Interviewer: The target is a DUF2591 domain-containing protein from the Pseudomonas aeruginosa group: MALHGSMVEVRASDLEGVALDWAVANAKTGKVLVFPEGEHFPPDGSISLNDDDFTLWLNDGEGDSEWWSPSTLWSQCGPLLDEHILSLRVAVEPKAGWEAVGGVKYSATAKDRDGCEKMAFGDTRMVATCRAVVEAELGALVSVPAELLC

The starting nanobody, numbered sequentially along its chain, is: QVQLQESGGGLVQAGGSLRLSCAASGRTSSIYSMGWFRQAPGKEREFVATIILSSGSAYYTDSVKGRFTISRDNAKNTVYLQMNSLKPDDTAVYYCAANVQDRKIYRTPNKYDYWGQGTQVTVSS

A model of the two together, with the target as the first chain:
Amino acid sequence: MALHGSMVEVRASDLEGVALDWAVANAKTGKVLVFPEGEHFPPDGSISLNDDDFTLWLNDGEGDSEWWSPSTLWSQCGPLLDEHILSLRVAVEPKAGWEAVGGVKYSATAKDRDGCEKMAFGDTRMVATCRAVVEAELGALVSVPAELLC
Amino acid sequence: QVQLQESGGGLVQAGGSLRLSCAASGRTSSIYSMGWFRQAPGKEREFVATIILSSGSAYYTDSVKGRFTISRDNAKNTVYLQMNSLKPDDTAVYYCAANVQDRKIYRTPNKYDYWGQGTQVTVSS
């Protein structure tokens, strides 16, 4: 159940679930920590991976944590949107594929560190936002722990 | 709304083992996680272990990791703390606590909503 350090490259546009949330954490903080134990508390705003159950936790700097899931929690996605997103729109896929599945897609545009706009798509506004932030901060190919892709 | 009752404390020689139990009653469906804290004389109450009841995921303070195991029996609304390889430094009153805040892991005692009365564990050298 422990991480083995194996990393796999994945397209940002393909990230979902805990792997997407991990990538957002990495984009935000530069480093996802091992889940804090004992009396040594990581800084407020740091994010940890629990390698026993592959859950992510946002730390408060005092030893307490809350679940990290910006792809599903507006309270966590909203600040990302405010900080990084230039536009967030209902999207129409140029090909009929999305219409055939009956779903509405969303696009989010973020600016990367070179000032270039990056657009990402998702089935929800939060997924589109998270993918855009990841692509803008980490690029189109992202290394994630292999265990998060099961 | 939730009542917690610890049991299983006692006197044991160093290297020995004890198992603590904490039975929850009342509105037990509201509990997200349960945990153990301990307080030695003259010290602050410190985190020992916690378990998320739905998943069984457990978290430990460094000084007990590998020696203590927290577990749950949801059918009995009970959590256990199996304490092995006990040391004199483990001597304390052990308290059971329950947290009803969904998707939170607390190590800070004042964040827990319900507490038991405590059970004394004494480890002789």

Designer: All structures and changes in binding described here are predicted, not measured.

Interviewer: The first round is K104S, in the binder's CDR3 loop. Lys104 rests against the target's Glu66 and forms a salt bridge with it. What happens?

Designer: It scores far below the starting design, our reference, and has no reliable placement on the target. Serine probably lacks both the reach and the charge to engage that glutamate.

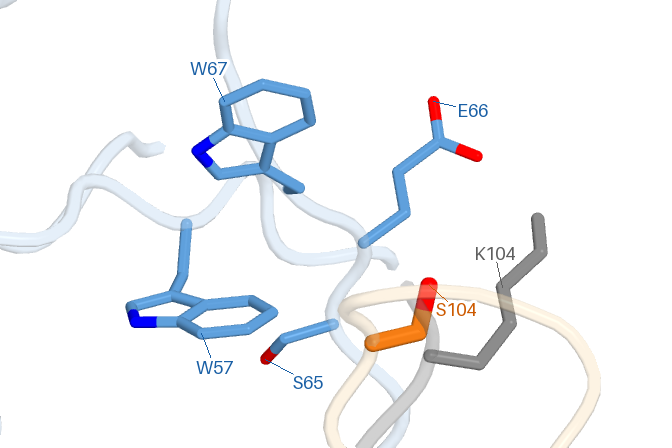
K104S near target Glu66 and Trp67, with the old side chain gray, the new one orange and target residues blue. The close-ups each come from a single predicted structure, whose polar contacts are dashed; the text counts only contacts that most of the models share.

Interviewer: What about I105R? Binder Ile105 lies against target Phe35 and Trp57, and its backbone hydrogen-bonds to that of target Ser65.

Designer: The mutation is predicted to impair binding severely, and no clear binding mode emerges. A long, charged side chain may be hard to bury against those aromatic rings.

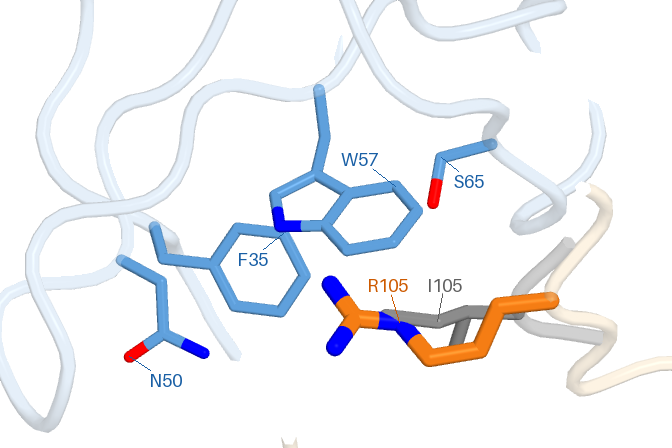
I105R with target Phe35, Asn50, Trp57 and Ser65.

Interviewer: Next come K104I, I105L and R107K together. The additional position, Arg107, touches target Phe35 and hydrogen-bonds to target Gly63 and Asp64.

Designer: This is expected to be a much weaker binder, with an uncertain pose. Losing the charge at 104 may contribute, but the three effects cannot be separated.

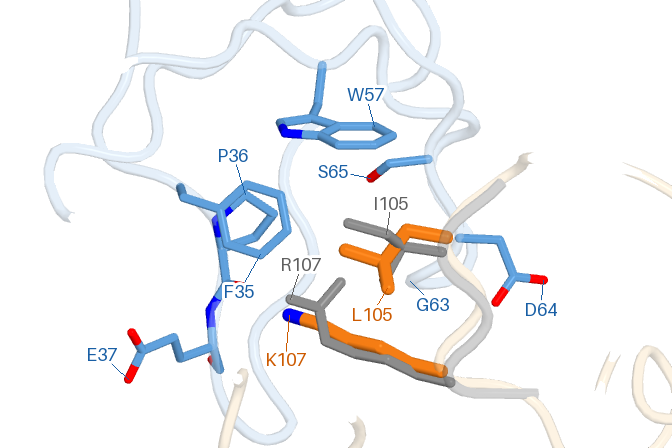
R107K and I105L laid onto the reference pose, near target Phe35, Trp57 and Gly63.

Interviewer: And I105V, which shortens the side chain facing target Phe35 and Trp57?

Designer: It scores below the reference. Valine keeps the Trp57 contact and the backbone bond to target Ser65 but misses Phe35. Binder Arg107 also loses Phe35, and binder Tyr59 loses its hydrogen bond to target Asn50. Valine seems too small to fill this site.

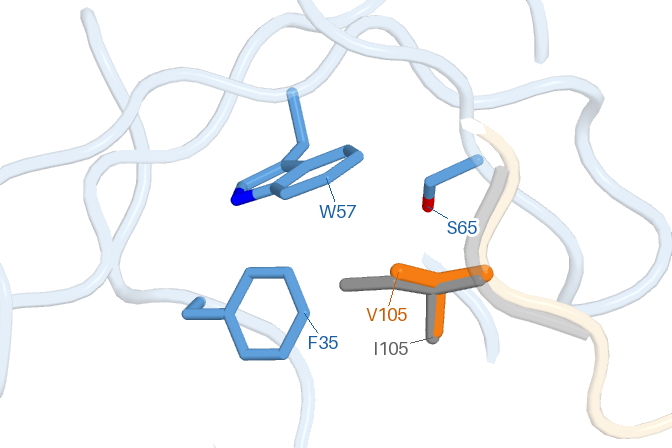
I105V beside target Phe35, Trp57 and Ser65.

Interviewer: Binder Thr108 sits against target Asp64, hydrogen-bonding through both backbone and side chain. What does T108I do?

Designer: It is predicted to impair binding greatly, leaving no dependable pose. Isoleucine drops the hydroxyl and adds bulk while still branching next to the backbone, a shape that may gain nothing in return here.

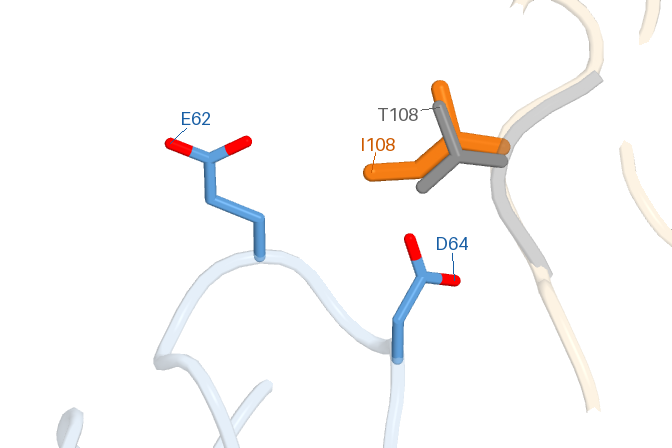
T108I overlaid on the reference pose, with target Glu62 and Asp64.

Interviewer: Over in CDR1, Tyr32 only grazes target Trp57. How does Y32L fare?

Designer: It scores far below the reference, and its placement is unresolved. So faint a contact does not explain the drop.

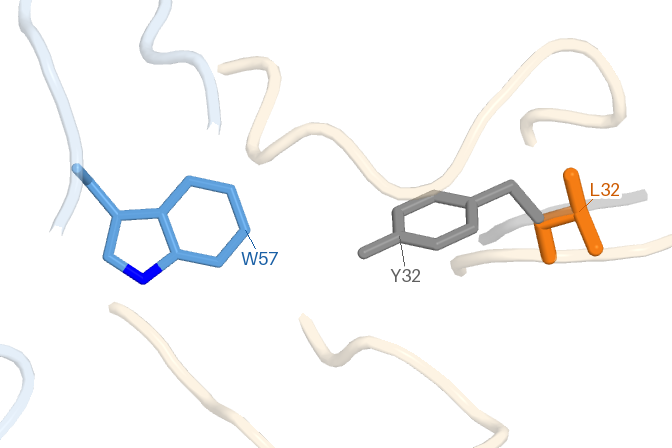
Y32L and the target's Trp57.

Interviewer: What of R107S, replacing the arginine that lies along target Phe35 and Gly63?

Designer: That is expected to be a weaker binder. There is no trustworthy pose, but serine is presumably too short to reproduce the arginine's packing.

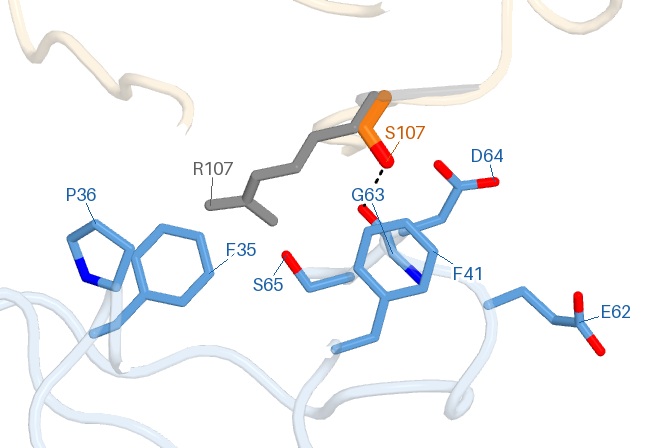
R107S among target Phe35, Phe41, Gly63 and Asp64.

Interviewer: And R107T, at the same position?

Designer: It scores far below the reference, again without a settled pose. Threonine also lacks arginine's length and charge, either of which could matter beside this acidic stretch of the target.

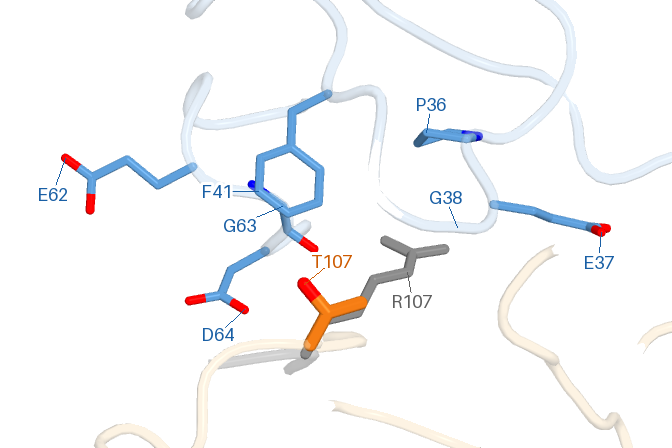
R107T placed on the reference pose, near target Glu37, Gly63 and Asp64.

Interviewer: The next round combines K104L, I105R and K111E. Besides the two familiar positions, it changes Lys111, which forms salt bridges with target Asp60 and Asp64.

Designer: The set is predicted to impair binding heavily, and the complex is poorly defined. Glutamate may be repelled by those aspartates, though I105R alone already causes a large drop.

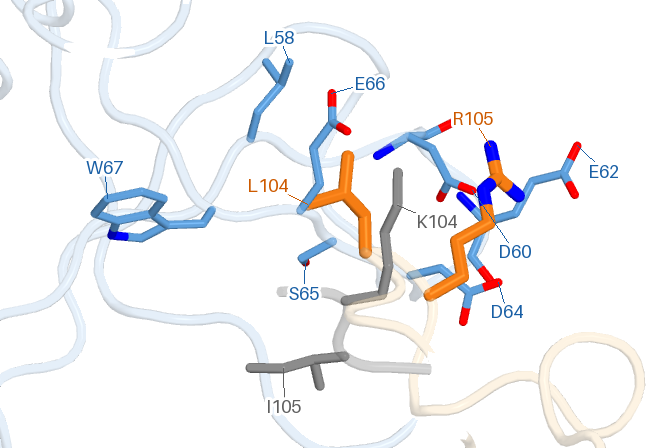
I105R and K104L on the reference pose, with target Asp64, Ser65 and Glu66.

Interviewer: How about Y59I, R103F and I105P? Tyr59, in CDR2, contacts target Phe35 and Asn50. Arg103 leans on target Trp67 and pairs with its backbone, as Ile105 pairs with target Ser65.

Designer: A much weaker binder is expected, with no convincing pose. Proline has no amide hydrogen and could disrupt pairing with the target's strand, but this round isolates none of the mutations.

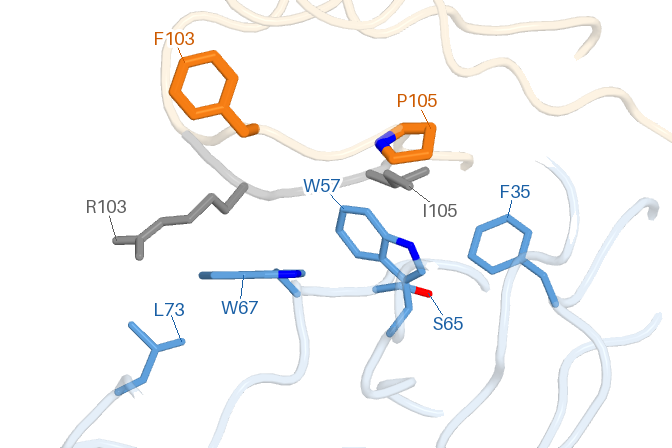
R103F and I105P laid onto the reference pose, near target Trp57, Ser65 and Trp67.

Interviewer: Ser29, in CDR1, has no persistent contact with the target. What comes of S29D?

Designer: It scores about level with the reference and is not kept. Aspartate finds no lasting partner either, which probably explains the indifference. Elsewhere, binder Asp62 picks up a contact with target Glu37.

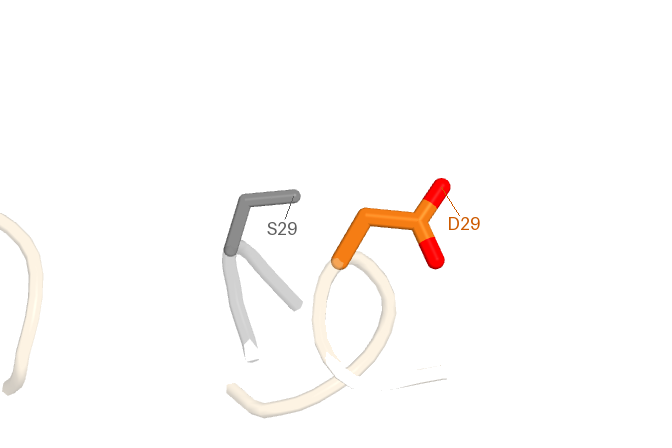
S29D, with no target residue near enough to draw.

Interviewer: Now I105L by itself, where isoleucine meets target Phe35 and Trp57?

Designer: It is predicted to improve binding and becomes the new reference. Leucine touches the same two rings and keeps the backbone bond to target Ser65, so the contacts alone do not explain the gain. Branching farther from the backbone may let it fit more comfortably.

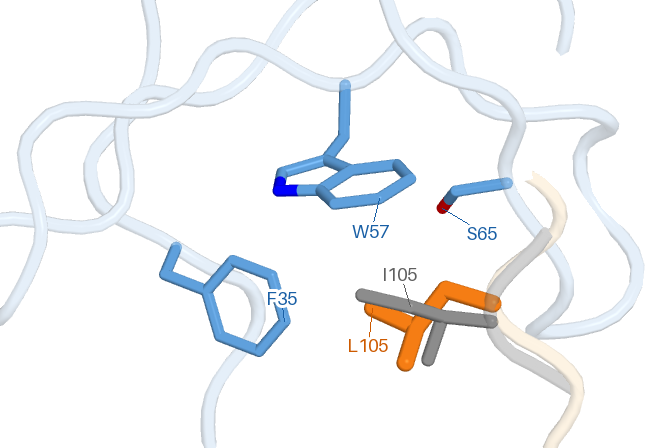
I105L with target Phe35, Trp57 and Ser65.

Interviewer: With Leu105 carried forward, what does R103I do to the residue lying on target Trp67?

Designer: The variant scores far below the new reference and cannot be placed reliably. Isoleucine could in principle make the same backbone bond, so the side chain probably matters: arginine's long chain and flat, charged tip suit a tryptophan ring.

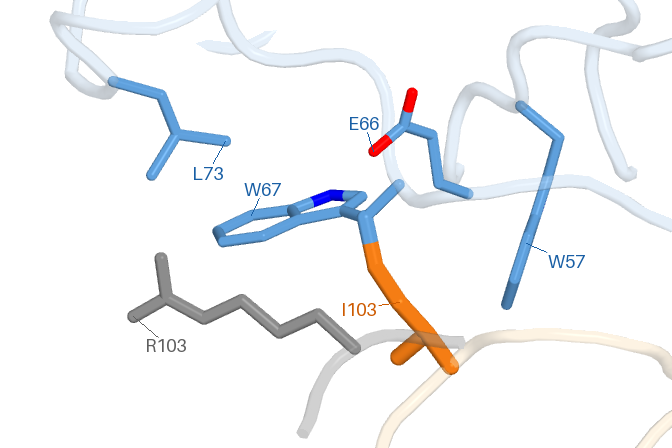
R103I near target Trp57, Glu66, Trp67 and Leu73.

Interviewer: Then come S54R, R103P and K104R. Ser54 has no stable target partner, while the other two positions engage target Trp67 and Glu66.

Designer: Together they are predicted to impair binding sharply, and the pose is uncertain. Proline interrupting the backbone pairing is a plausible cause, although the other mutations cannot be cleared.

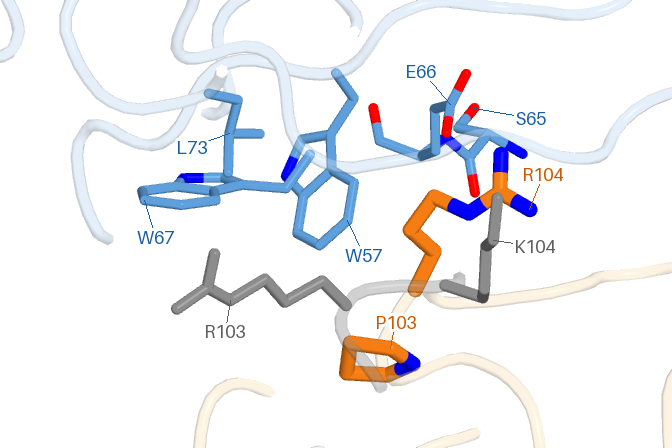
K104R and R103P overlaid on the reference pose, beside target Glu66 and Trp67.

Interviewer: What about Y59L? The tyrosine presses against target Phe35 and Asn50 and hydrogen-bonds to the latter.

Designer: This is expected to be a far weaker binder, with no well-defined complex. Leucine is hydrophobic, but this surface may need the broad, flat face of a ring.

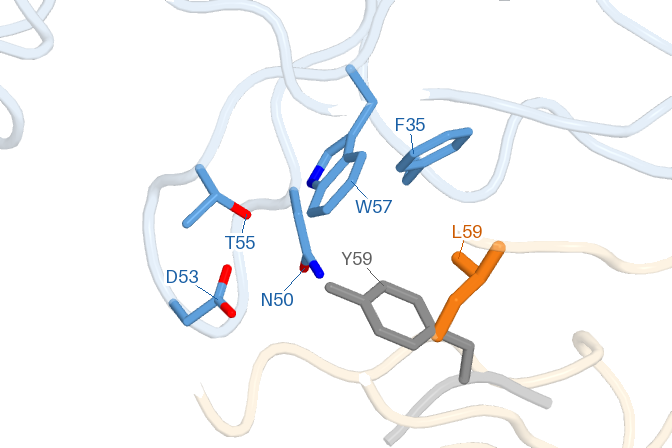
Y59L with target Phe35, Asn50 and Trp57.

Interviewer: Next are S57G, Y59F and T108L. The old residues hydrogen-bond to target Asp53, Asn50 and Asp64, respectively. How does that set do?

Designer: It scores far above the reference and replaces it. Gly57 just brushes target Asp52 and Asp53, Phe59 contacts target Trp57 as well as Phe35 and Asn50, and Leu108 rests on target Phe41. The backbone of binder Ala58 gains hydrogen bonds to target Asn50 and Asp52, and framework Phe47 reaches target Phe35. Binder Asp62 loses its contact with target Gly38, and Arg107 its backbone bond to target Asp64.

Glycine may let CDR2 settle closer while the other two extend the hydrophobic contact, but no single mutation can take the credit.

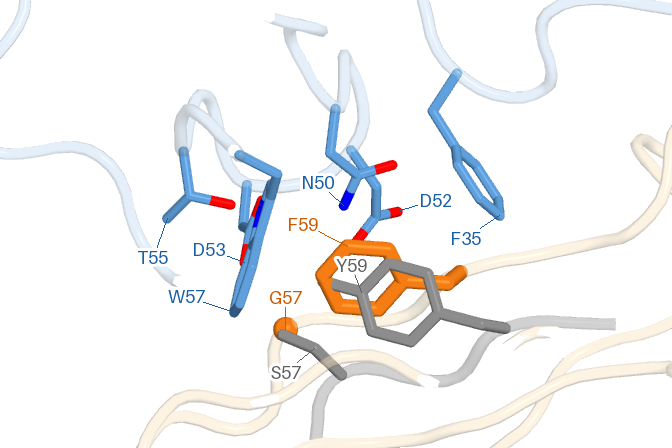
Y59F and S57G among target Phe35, Asn50, Asp52, Asp53 and Trp57.

Interviewer: From there, what of F59Y, R103P and L108T? These change the ring on target Phe35, Asn50 and Trp57, the arginine on target Trp67 and the leucine on target Phe41.

Designer: They are predicted to impair binding greatly, with no credible pose, so the reference stands. Two mutations restore earlier residues, but proline may again disturb the strand pairing, so the cost of those reversions is unknown.

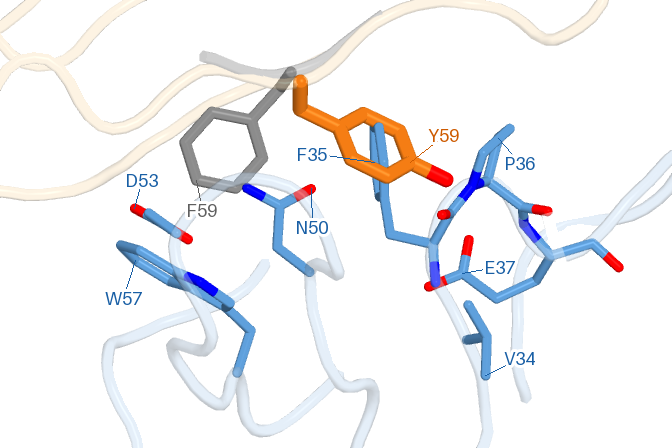
F59Y placed on the reference pose, near target Phe35, Asn50 and Trp57.

Interviewer: Which design comes out best overall?

Designer: The one carrying S57G, Y59F, I105L and T108L. Its interface is confidently modelled, and it is expected to be a much stronger binder than the start: QVQLQESGGGLVQAGGSLRLSCAASGRTSSIYSMGWFRQAPGKEREFVATIILSSGGAFYTDSVKGRFTISRDNAKNTVYLQMNSLKPDDTAVYYCAANVQDRKLYRLPNKYDYWGQGTQVTVSS

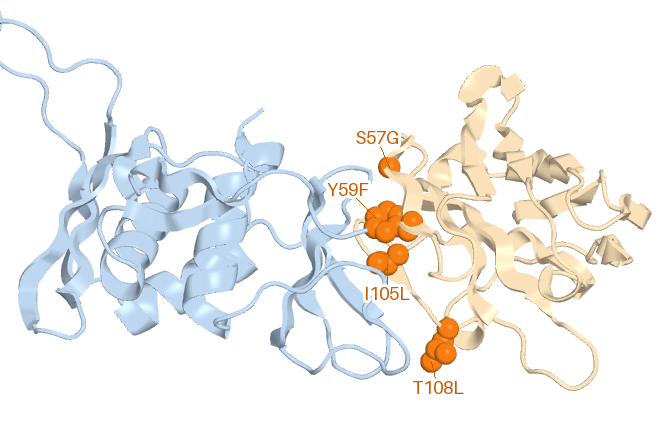
The whole final complex, with the target pale blue, the binder pale orange and side chains that differ from the start as orange spheres.

Interviewer: So what does this target want from a binder?

Designer: The predictions favor a CDR3 that pairs its backbone with target Ser65 and Trp67 and brings long, positive side chains to an acidic surface. In the best design, binder Arg103 lies on target Trp67, while Lys104, Arg107 and Lys111 form salt bridges with target Glu66, Glu37 and Asp64, respectively.

They also favor hydrophobic cover for the target's Phe35, Trp57 and Phe41. On the binder, that means leucine at 105 and an aromatic ring at 59, with Gly57, Phe59 and Leu108 supported as a set.

They disfavor arginine or the smaller valine at 105, short polar residues at 104 and 107, isoleucine at 103 or 108, and leucine in place of Tyr32 or Tyr59. Proline in the paired stretch also looks risky, though it appears only alongside other mutations.